# Fitting an antibody to an AlpA family regulator

How does an antibody grip a surface that mixes greasy side chains, charged groups and exposed backbone? Nonpolar patches reward being covered, but any polar group buried along with them needs a new partner to replace water. That is the problem posed by a site of helices and loops on an AlpA family transcriptional regulator from Massilia.

Target sequence: MIQNDHLIPVTKVASILGIGVSTAWLWCTTKAGFPIPMRLSPKCTRWSLNEVNSFAEGLKLARYCG

The binder is an antibody Fv, with its heavy and light chains each numbered sequentially.

Starting design: VH: QVQLVQSGAEVKKPGASVKLSCKASGYGFYVSQIHWVRQAPGQSLEWLGWILMYSGRTQYSQKFQDRVTITRDTSARTSYMELSSLRSGDTAVYFCARPDVFAERLPLDYWGKGTLVTVSS VL: DIQMTQSPDSLAVSLGERATINCKSSQSLFNPIPGKNALAWYQQKPGQPPKVLIYWASNRASGVPDRFSASGSGTDFTLTISSLQAADVAVYYCHQSYNYRSTFGQGTKVEIK

Structure prediction before any mutation:
Amino acid sequence: MIQNDHLIPVTKVASILGIGVSTAWLWCTTKAGFPIPMRLSPKCTRWSLNEVNSFAEGLKLARYCG
Amino acid sequence: QVQLVQSGAEVKKPGASVKLSCKASGYGFYVSQIHWVRQAPGQSLEWLGWILMYSGRTQYSQKFQDRVTITRDTSARTSYMELSSLRSGDTAVYFCARPDVFAERLPLDYWGKGTLVTVSS
Amino acid sequence: DIQMTQSPDSLAVSLGERATINCKSSQSLFNPIPGKNALAWYQQKPGQPPKVLIYWASNRASGVPDRFSASGSGTDFTLTISSLQAADVAVYYCHQSYNYRSTFGQGTKVEIK
């Protein structure tokens, strides 16, 4: 069974996280724990939608749980 | 207060496996990248790998990738590291460590106290 | 994996004198975004886990005294203790975090002469 996941571009990552596209690229290399992208080609970088959603939910929990 | 609490010391024979635990407390647990690092007595630090707690995704050192497995149980707030096919050279203190989740930097800000694993015949 | 080589392996320095530790990587640690080198320095005292001193090659971590400074880029990095104190007797490690992977240098033991 193939997992029901989608490969999304940085613009969608930024939208899900409520951040700018430039911040999403910055966090790839500066924020430990940020979802690891898949480089499908030199000019095509994608993320797992499921990973990005899990990260987004985790950020909400971190703010409220301390 | 971020805290990493590690399991107790282990004594193993060559050829066995060991599974160590690292329980995380404090803010940012779910988005944490938990690293495992070992240090043989009087020797340098060696990075073994890391796991992302929210996804279970891992990266392993090339040296250890055939023998190390890092897992997690999010409900228990715990990461596990298993090292197989133990040999005397695996005698070391095994640390877990993590970055500050809100810092935009990569160093390992928080460390457990380490778990001594002794491998002897 | 990227190899990290420190020099010297050990160093004896008189109190108040300058200690200099070098670290060389087998490939560049520079990321164009954020325009920084993924290099950190740690101090480790006996019986303790390591403590972060420097991140992004040159930034002092909070609470680290001004006598610690660091520089370098690409493949060559330096940690300097401008005036060695007794509390600085430790082993020092460089650490790379380039491209989601990690490697430590072999360490440099600093002692009082």

All structures and outcomes here are predictions from a model, and none has been measured in the lab. Each step mutates the best design so far, called the reference, and is compared with it.

## Step 1: heavy Y54A

Problem: What happens when heavy Y54A trims a tyrosine in CDR-H2 to alanine?

Solution: The mutation is predicted to weaken binding, so the reference stands. Heavy Tyr54 hydrogen-bonds to the backbone of target Gly33 and rests against Pro35, Ser54 and Phe55. Alanine keeps only the Ser54 contact. Elsewhere, heavy Tyr30 gains target Leu61, while heavy Phe102 loses Ala62. The tyrosine probably matters because it offers both a broad ring and a polar tip.

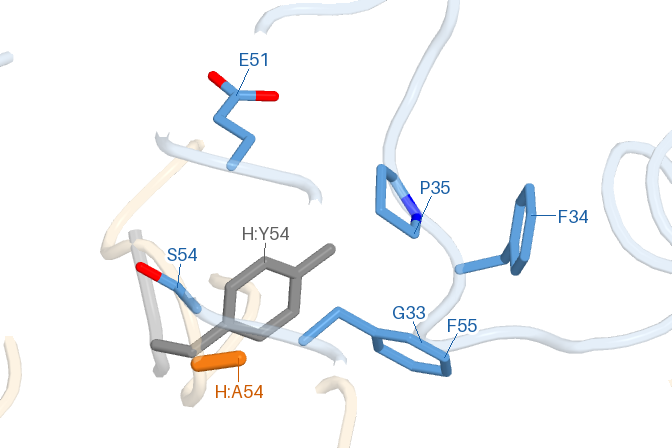
Heavy Y54A near target Gly33, Pro35, Ser54 and Phe55, with the old side chain gray, the new one orange and the target blue. The close-ups each come from a single predicted structure, whose polar contacts are dashed; the text counts only contacts that most of the models share.

## Step 2: heavy L52G/S55F

Problem: How does CDR-H2 respond to heavy L52G/S55F?

Solution: The pair is predicted to be very harmful and is dropped. In the reference, heavy Leu52 covers target Gly33 and heavy Ser55 sits against Glu51. The variant cannot be placed reliably on the target. Glycine may leave a gap, or phenylalanine may crowd the carboxylate.

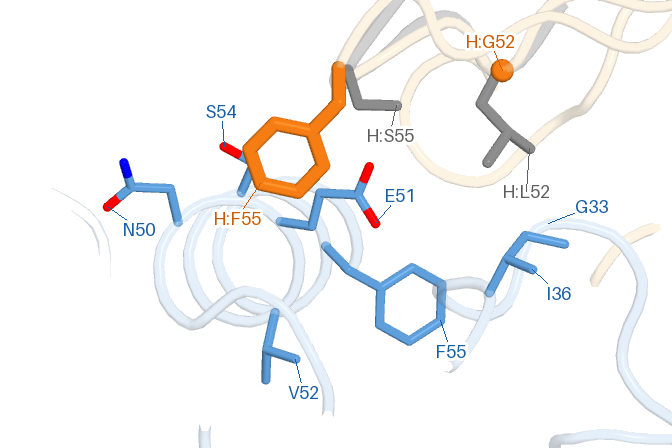
Heavy L52G/S55F overlaid on the reference pose, near target Gly33, Ile36 and Glu51.

## Step 3: heavy F102D

Problem: What does heavy F102D do by putting an acid in CDR-H3?

Solution: Predicted binding weakens, and phenylalanine stays. Heavy Phe102 lies against target Ala62 and Arg63, whereas aspartate only grazes Lys31. Heavy Ser55 gains a hydrogen bond to target Glu51 and light Asn31 meets Thr29, but these apparently cannot make up for the lost ring.

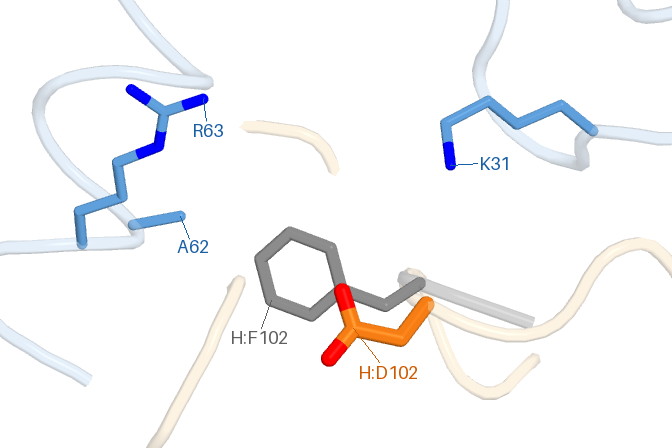
Heavy F102D with target Lys31, Ala62 and Arg63.

## Step 4: heavy Y30H

Problem: How does the smaller ring of heavy Y30H fare in CDR-H1?

Solution: It is predicted to be helpful, and the variant becomes the reference. Heavy Tyr30 contacts target Gly58, while histidine reaches both Gly58 and Leu61. Heavy Ser55 also hydrogen-bonds to target Glu51. The compact ring may fit this helix better, although similar gains did not rescue steps 1 and 3.

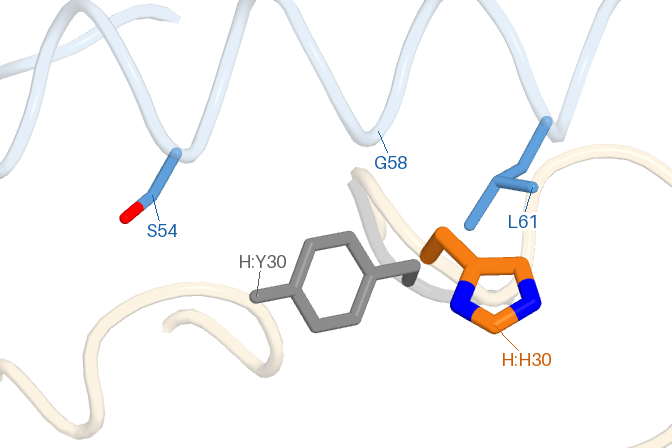
Heavy Y30H beside target Ser54, Gly58 and Leu61.

## Step 5: heavy R57H/V101P

Problem: What follows from heavy R57H/V101P, in CDR-H2 and CDR-H3?

Solution: Together they are predicted to strengthen binding, and both carry forward. Heavy Arg57 forms a salt bridge with target Glu51 and a hydrogen bond to the Ile36 backbone. Histidine instead nestles against both residues and hydrogen-bonds to Glu51.

Heavy Val101 has a backbone hydrogen bond to target Lys31, but proline only brushes Lys31 and Ala32. The backbone of heavy Phe102 takes over that bond, and heavy Leu52 gains target Ile36. Proline may steady the loop, though neither mutation can be credited alone.

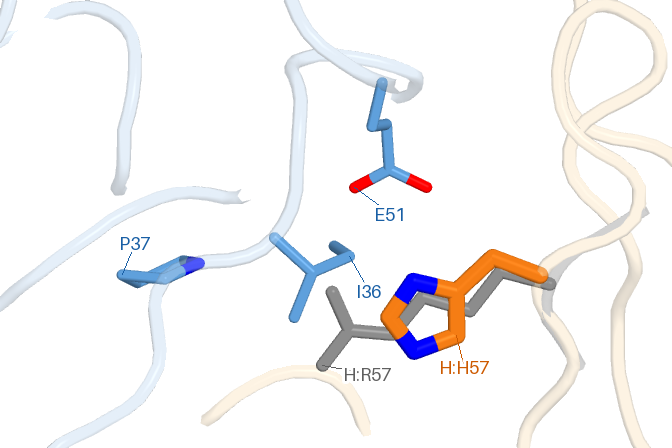
Heavy R57H with target Ile36, Pro37 and Glu51.

## Step 6: heavy L106F with light I33Q

Problem: What comes of combining heavy L106F in CDR-H3 with light I33Q in CDR-L1?

Solution: Predicted binding falls sharply, and neither is kept. Heavy Leu106 fits against target Thr30 and Ala32. Light Ile33 touches target Leu26 and makes a backbone hydrogen bond to Thr29. The variant has no dependable binding geometry, perhaps because the ring is bulky or glutamine is too polar.

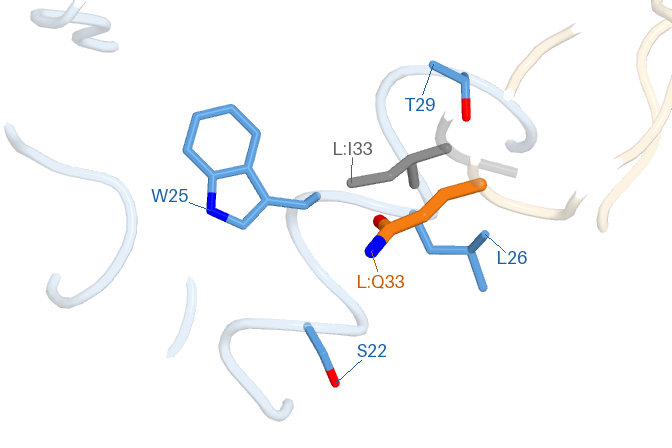
Light I33Q near target Trp25, Leu26 and Thr29.

## Step 7: heavy S55T with light N31T

Problem: What is the effect of introducing threonines through heavy S55T and light N31T?

Solution: The combination is predicted to be strongly harmful, leaving the reference unchanged. Heavy Ser55 hydrogen-bonds to target Glu51, and light Asn31 just skims Thr29. With the threonines, the model finds no convincing complex. Threonine retains serine's hydroxyl, so these contacts do not readily explain the loss.

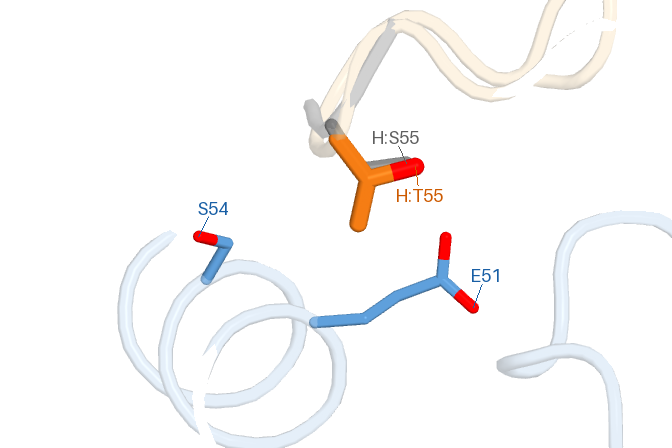
Heavy S55T overlaid on the reference pose, near target Glu51 and Ser54.

## Step 8: heavy H57E/P99W

Problem: Where does heavy H57E/P99W, an acid plus a large ring, take the design?

Solution: It is predicted to weaken binding severely and is set aside. Heavy His57 partners target Glu51, and heavy Pro99 sits against Ala32. The variant's position is uncertain. Glutamate could repel Glu51, while tryptophan could overfill the space by Ala32.

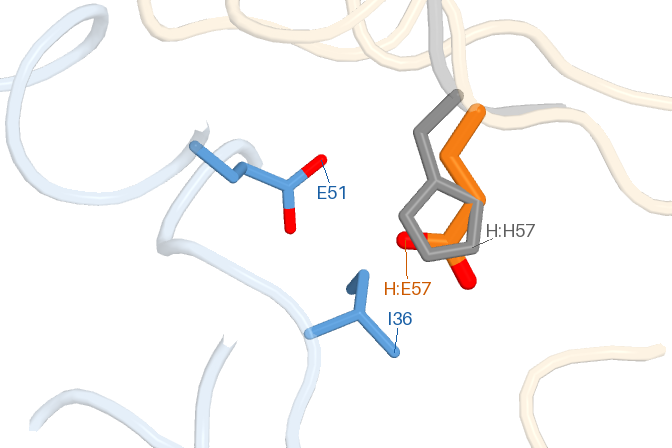
Heavy H57E overlaid on the reference pose, near target Ile36 and Glu51.

## Step 9: heavy H57S/L106N

Problem: How do the small polar side chains of heavy H57S/L106N perform?

Solution: The model predicts considerable harm, so the reference holds. No trustworthy arrangement emerges. Serine may be too short to span target Ile36 and Glu51 as heavy His57 does, and asparagine lacks the nonpolar surface that heavy Leu106 offers Thr30 and Ala32.

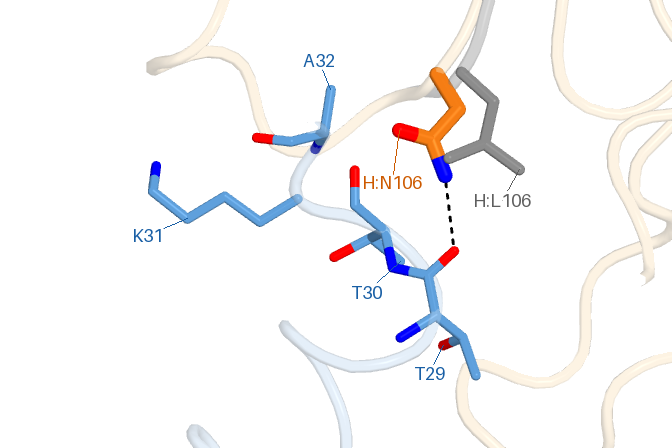
Heavy L106N with target Thr29, Thr30, Lys31 and Ala32.

## Step 10: heavy V31F/L52Q

Problem: What does heavy V31F/L52Q change across CDR-H1 and CDR-H2?

Solution: Much weaker binding is predicted, and the pair is discarded. Heavy Val31 tucks against target Phe55, Gly58 and Leu59, while heavy Leu52 covers Gly33 and Ile36. The variant cannot be positioned with confidence. Crowding at the helix or added polarity beside Ile36 could be responsible.

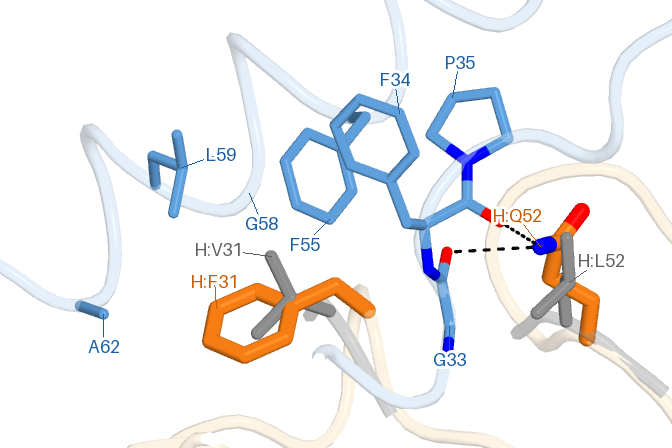
Heavy V31F/L52Q near target Gly33, Phe55, Gly58 and Leu59.

## Step 11: heavy Y27K/L108P

Problem: What results from heavy Y27K/L108P, in CDR-H1 and CDR-H3?

Solution: This pair is predicted to be helpful and joins the reference. Heavy Tyr27 only lightly meets target Cys65 and Gly66, whereas lysine settles against Gly66. Heavy Gly28 gains a backbone-to-backbone hydrogen bond with Gly66 and heavy Glu104 gains Thr30, while heavy Tyr54 loses a contact with Glu51.

Neither leucine nor proline at heavy 108 touches the target consistently. Any contribution there is probably through loop shape, and the two mutations cannot be separated.

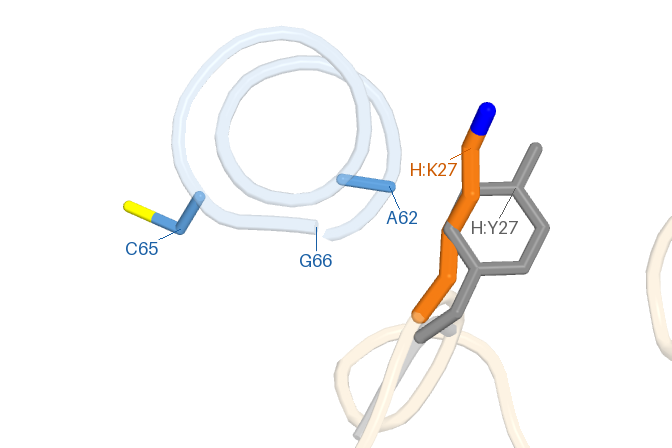
Heavy Y27K beside target Ala62, Cys65 and Gly66.

## Step 12: heavy H57F with light I33S

Problem: How does the design take heavy H57F together with light I33S?

Solution: They are predicted to be highly harmful and go no further. The model cannot settle on a complex. Phenylalanine cannot reproduce the hydrogen bond from heavy His57 to target Glu51, and serine offers less than light Ile33 to cover target Trp25 and Leu26. Either loss could matter.

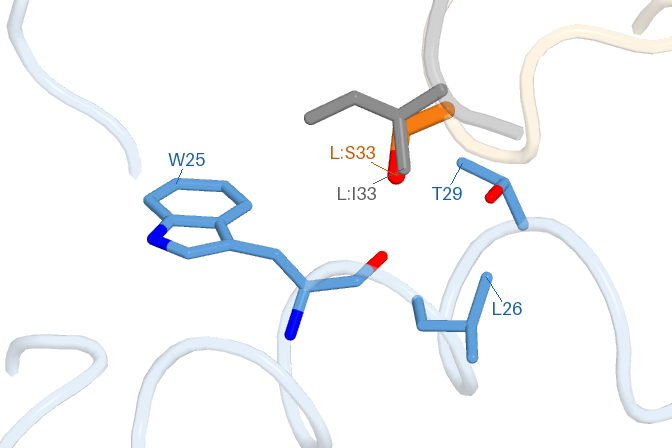
Light I33S overlaid on the reference pose, near target Trp25, Leu26 and Thr29.

## Step 13: heavy G28N/Q33T

Problem: What does heavy G28N/Q33T do within CDR-H1?

Solution: A large drop in binding is predicted, so the reference remains. Heavy Gly28 bonds to the backbone of target Gly66, and heavy Gln33 lies against Ala32. The variant has no reliable placement, and this step alone cannot say which mutation is responsible.

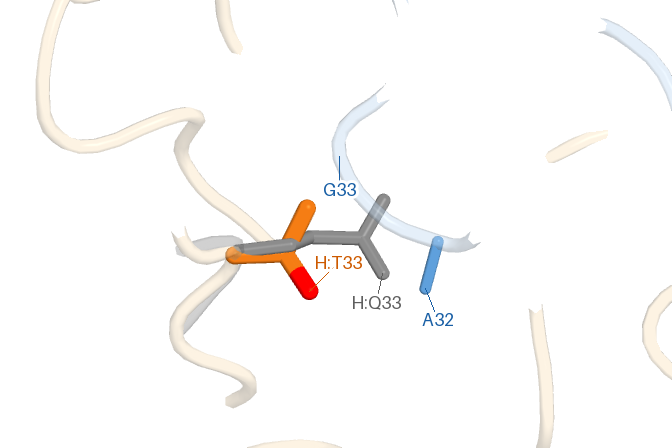
Heavy Q33T overlaid on the reference pose, near target Ala32 and Gly33.

## Step 14: heavy Q33T

Problem: What does heavy Q33T do by itself?

Solution: It too is predicted to weaken binding greatly, and glutamine stays. The complex is again uncertain. Short, branched threonine may fail to meet target Ala32 as glutamine does. This mutation could account for step 13, leaving the effect of heavy G28N unknown.

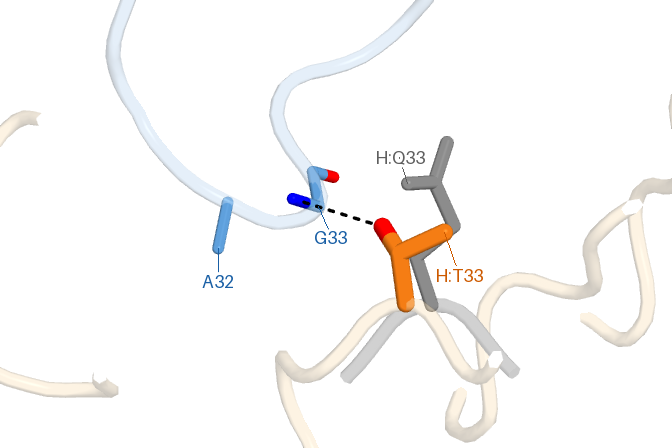
Heavy Q33T with target Ala32 and Gly33.

## Step 15: heavy L106Y

Problem: How does heavy L106Y play out in CDR-H3?

Solution: Tyrosine is predicted to be very harmful and is not adopted. It keeps leucine's contact with target Ala32 but loses Thr30. Heavy Tyr54 regains target Glu51, yet the Gly28 bond to target Gly66, the Phe102 bond to target Lys31 and the Leu52 contact with target Ile36 all disappear from the heavy chain. These scattered losses suggest that the ring shifts the whole fit.

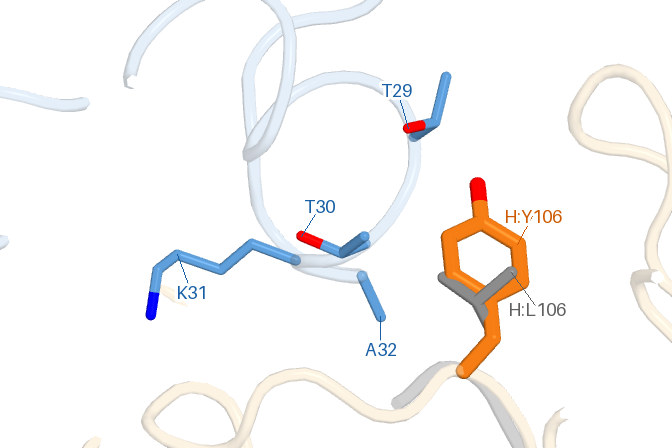
Heavy L106Y near target Thr30, Lys31 and Ala32.

## Step 16: heavy F102Y

Problem: What difference does the added hydroxyl of heavy F102Y make?

Solution: Binding is predicted to weaken, so phenylalanine is retained. Tyrosine preserves the backbone hydrogen bond to target Lys31 but loses Ala62, and heavy Leu52 loses target Ile36. As with aspartate in step 3, a more polar side chain seems less suited to Ala62.

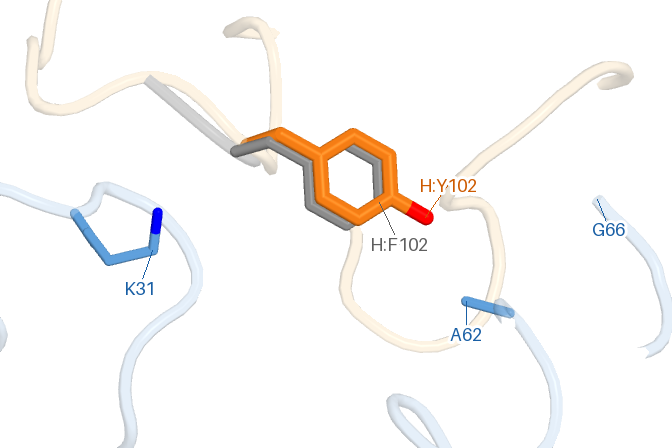
Heavy F102Y with target Lys31, Ala62 and Gly66.

## Step 17: light P34E

Problem: What happens when light P34E replaces a proline in CDR-L1?

Solution: The mutation is predicted to be severely harmful and is left out. Light Pro34 rests against target Thr30, while the glutamate variant gives no credible complex. Proline may supply both a compact nonpolar surface and a loop shape that flexible, charged glutamate cannot.

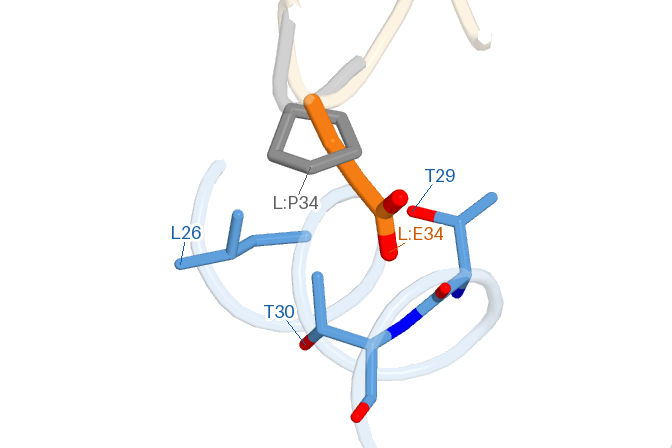
Light P34E overlaid on the reference pose, near target Leu26, Thr29 and Thr30.

## What this target wants

The best design is the reference from step 11, carrying heavy Y27K/Y30H/R57H/V101P/L108P and the original light chain. Its interface is modelled with confidence, and it is predicted to bind far better than the start.

Final design: VH: QVQLVQSGAEVKKPGASVKLSCKASGKGFHVSQIHWVRQAPGQSLEWLGWILMYSGHTQYSQKFQDRVTITRDTSARTSYMELSSLRSGDTAVYFCARPDPFAERLPPDYWGKGTLVTVSS VL: DIQMTQSPDSLAVSLGERATINCKSSQSLFNPIPGKNALAWYQQKPGQPPKVLIYWASNRASGVPDRFSASGSGTDFTLTISSLQAADVAVYYCHQSYNYRSTFGQGTKVEIK

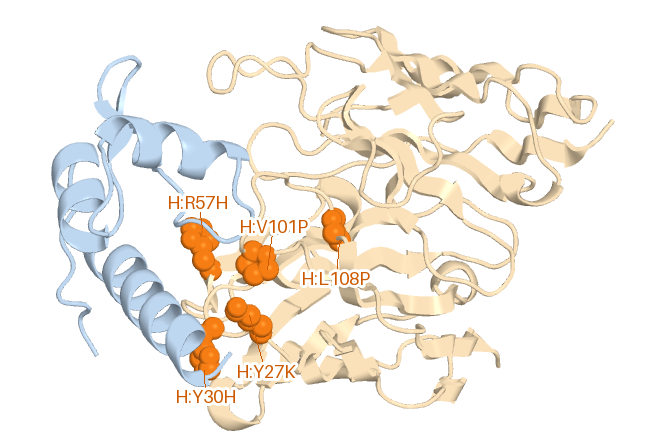
The final complex, with the target pale blue, the binder pale orange and side chains that differ from the start as orange spheres.

The predictions favor close-fitting side chains around target Thr30 and Ala32: heavy Leu106, heavy Gln33 and light Pro34. They also favor tyrosine at heavy 54, bridging target Gly33 and Phe55, phenylalanine at heavy 102 against Ala62, and histidine at heavy 30 beside Gly58 and Leu61. Single mutations support each of these choices.

Paired mutations give less certain support to hydrogen-bonding heavy Ser55 and His57 at target Glu51, and to aliphatic heavy Val31, heavy Leu52 and light Ile33 on nonpolar patches. Heavy Lys27, Pro101 and Pro108 are favored only alongside their partner mutations. Heavy Trp50 and light Tyr100 contact target Ile36 but are never varied.

The predictions argue against trimming heavy Tyr54 to alanine, swapping heavy Gln33 for threonine, adding polarity at heavy 102, putting an aromatic ring at heavy 106, or placing an acid at light 34.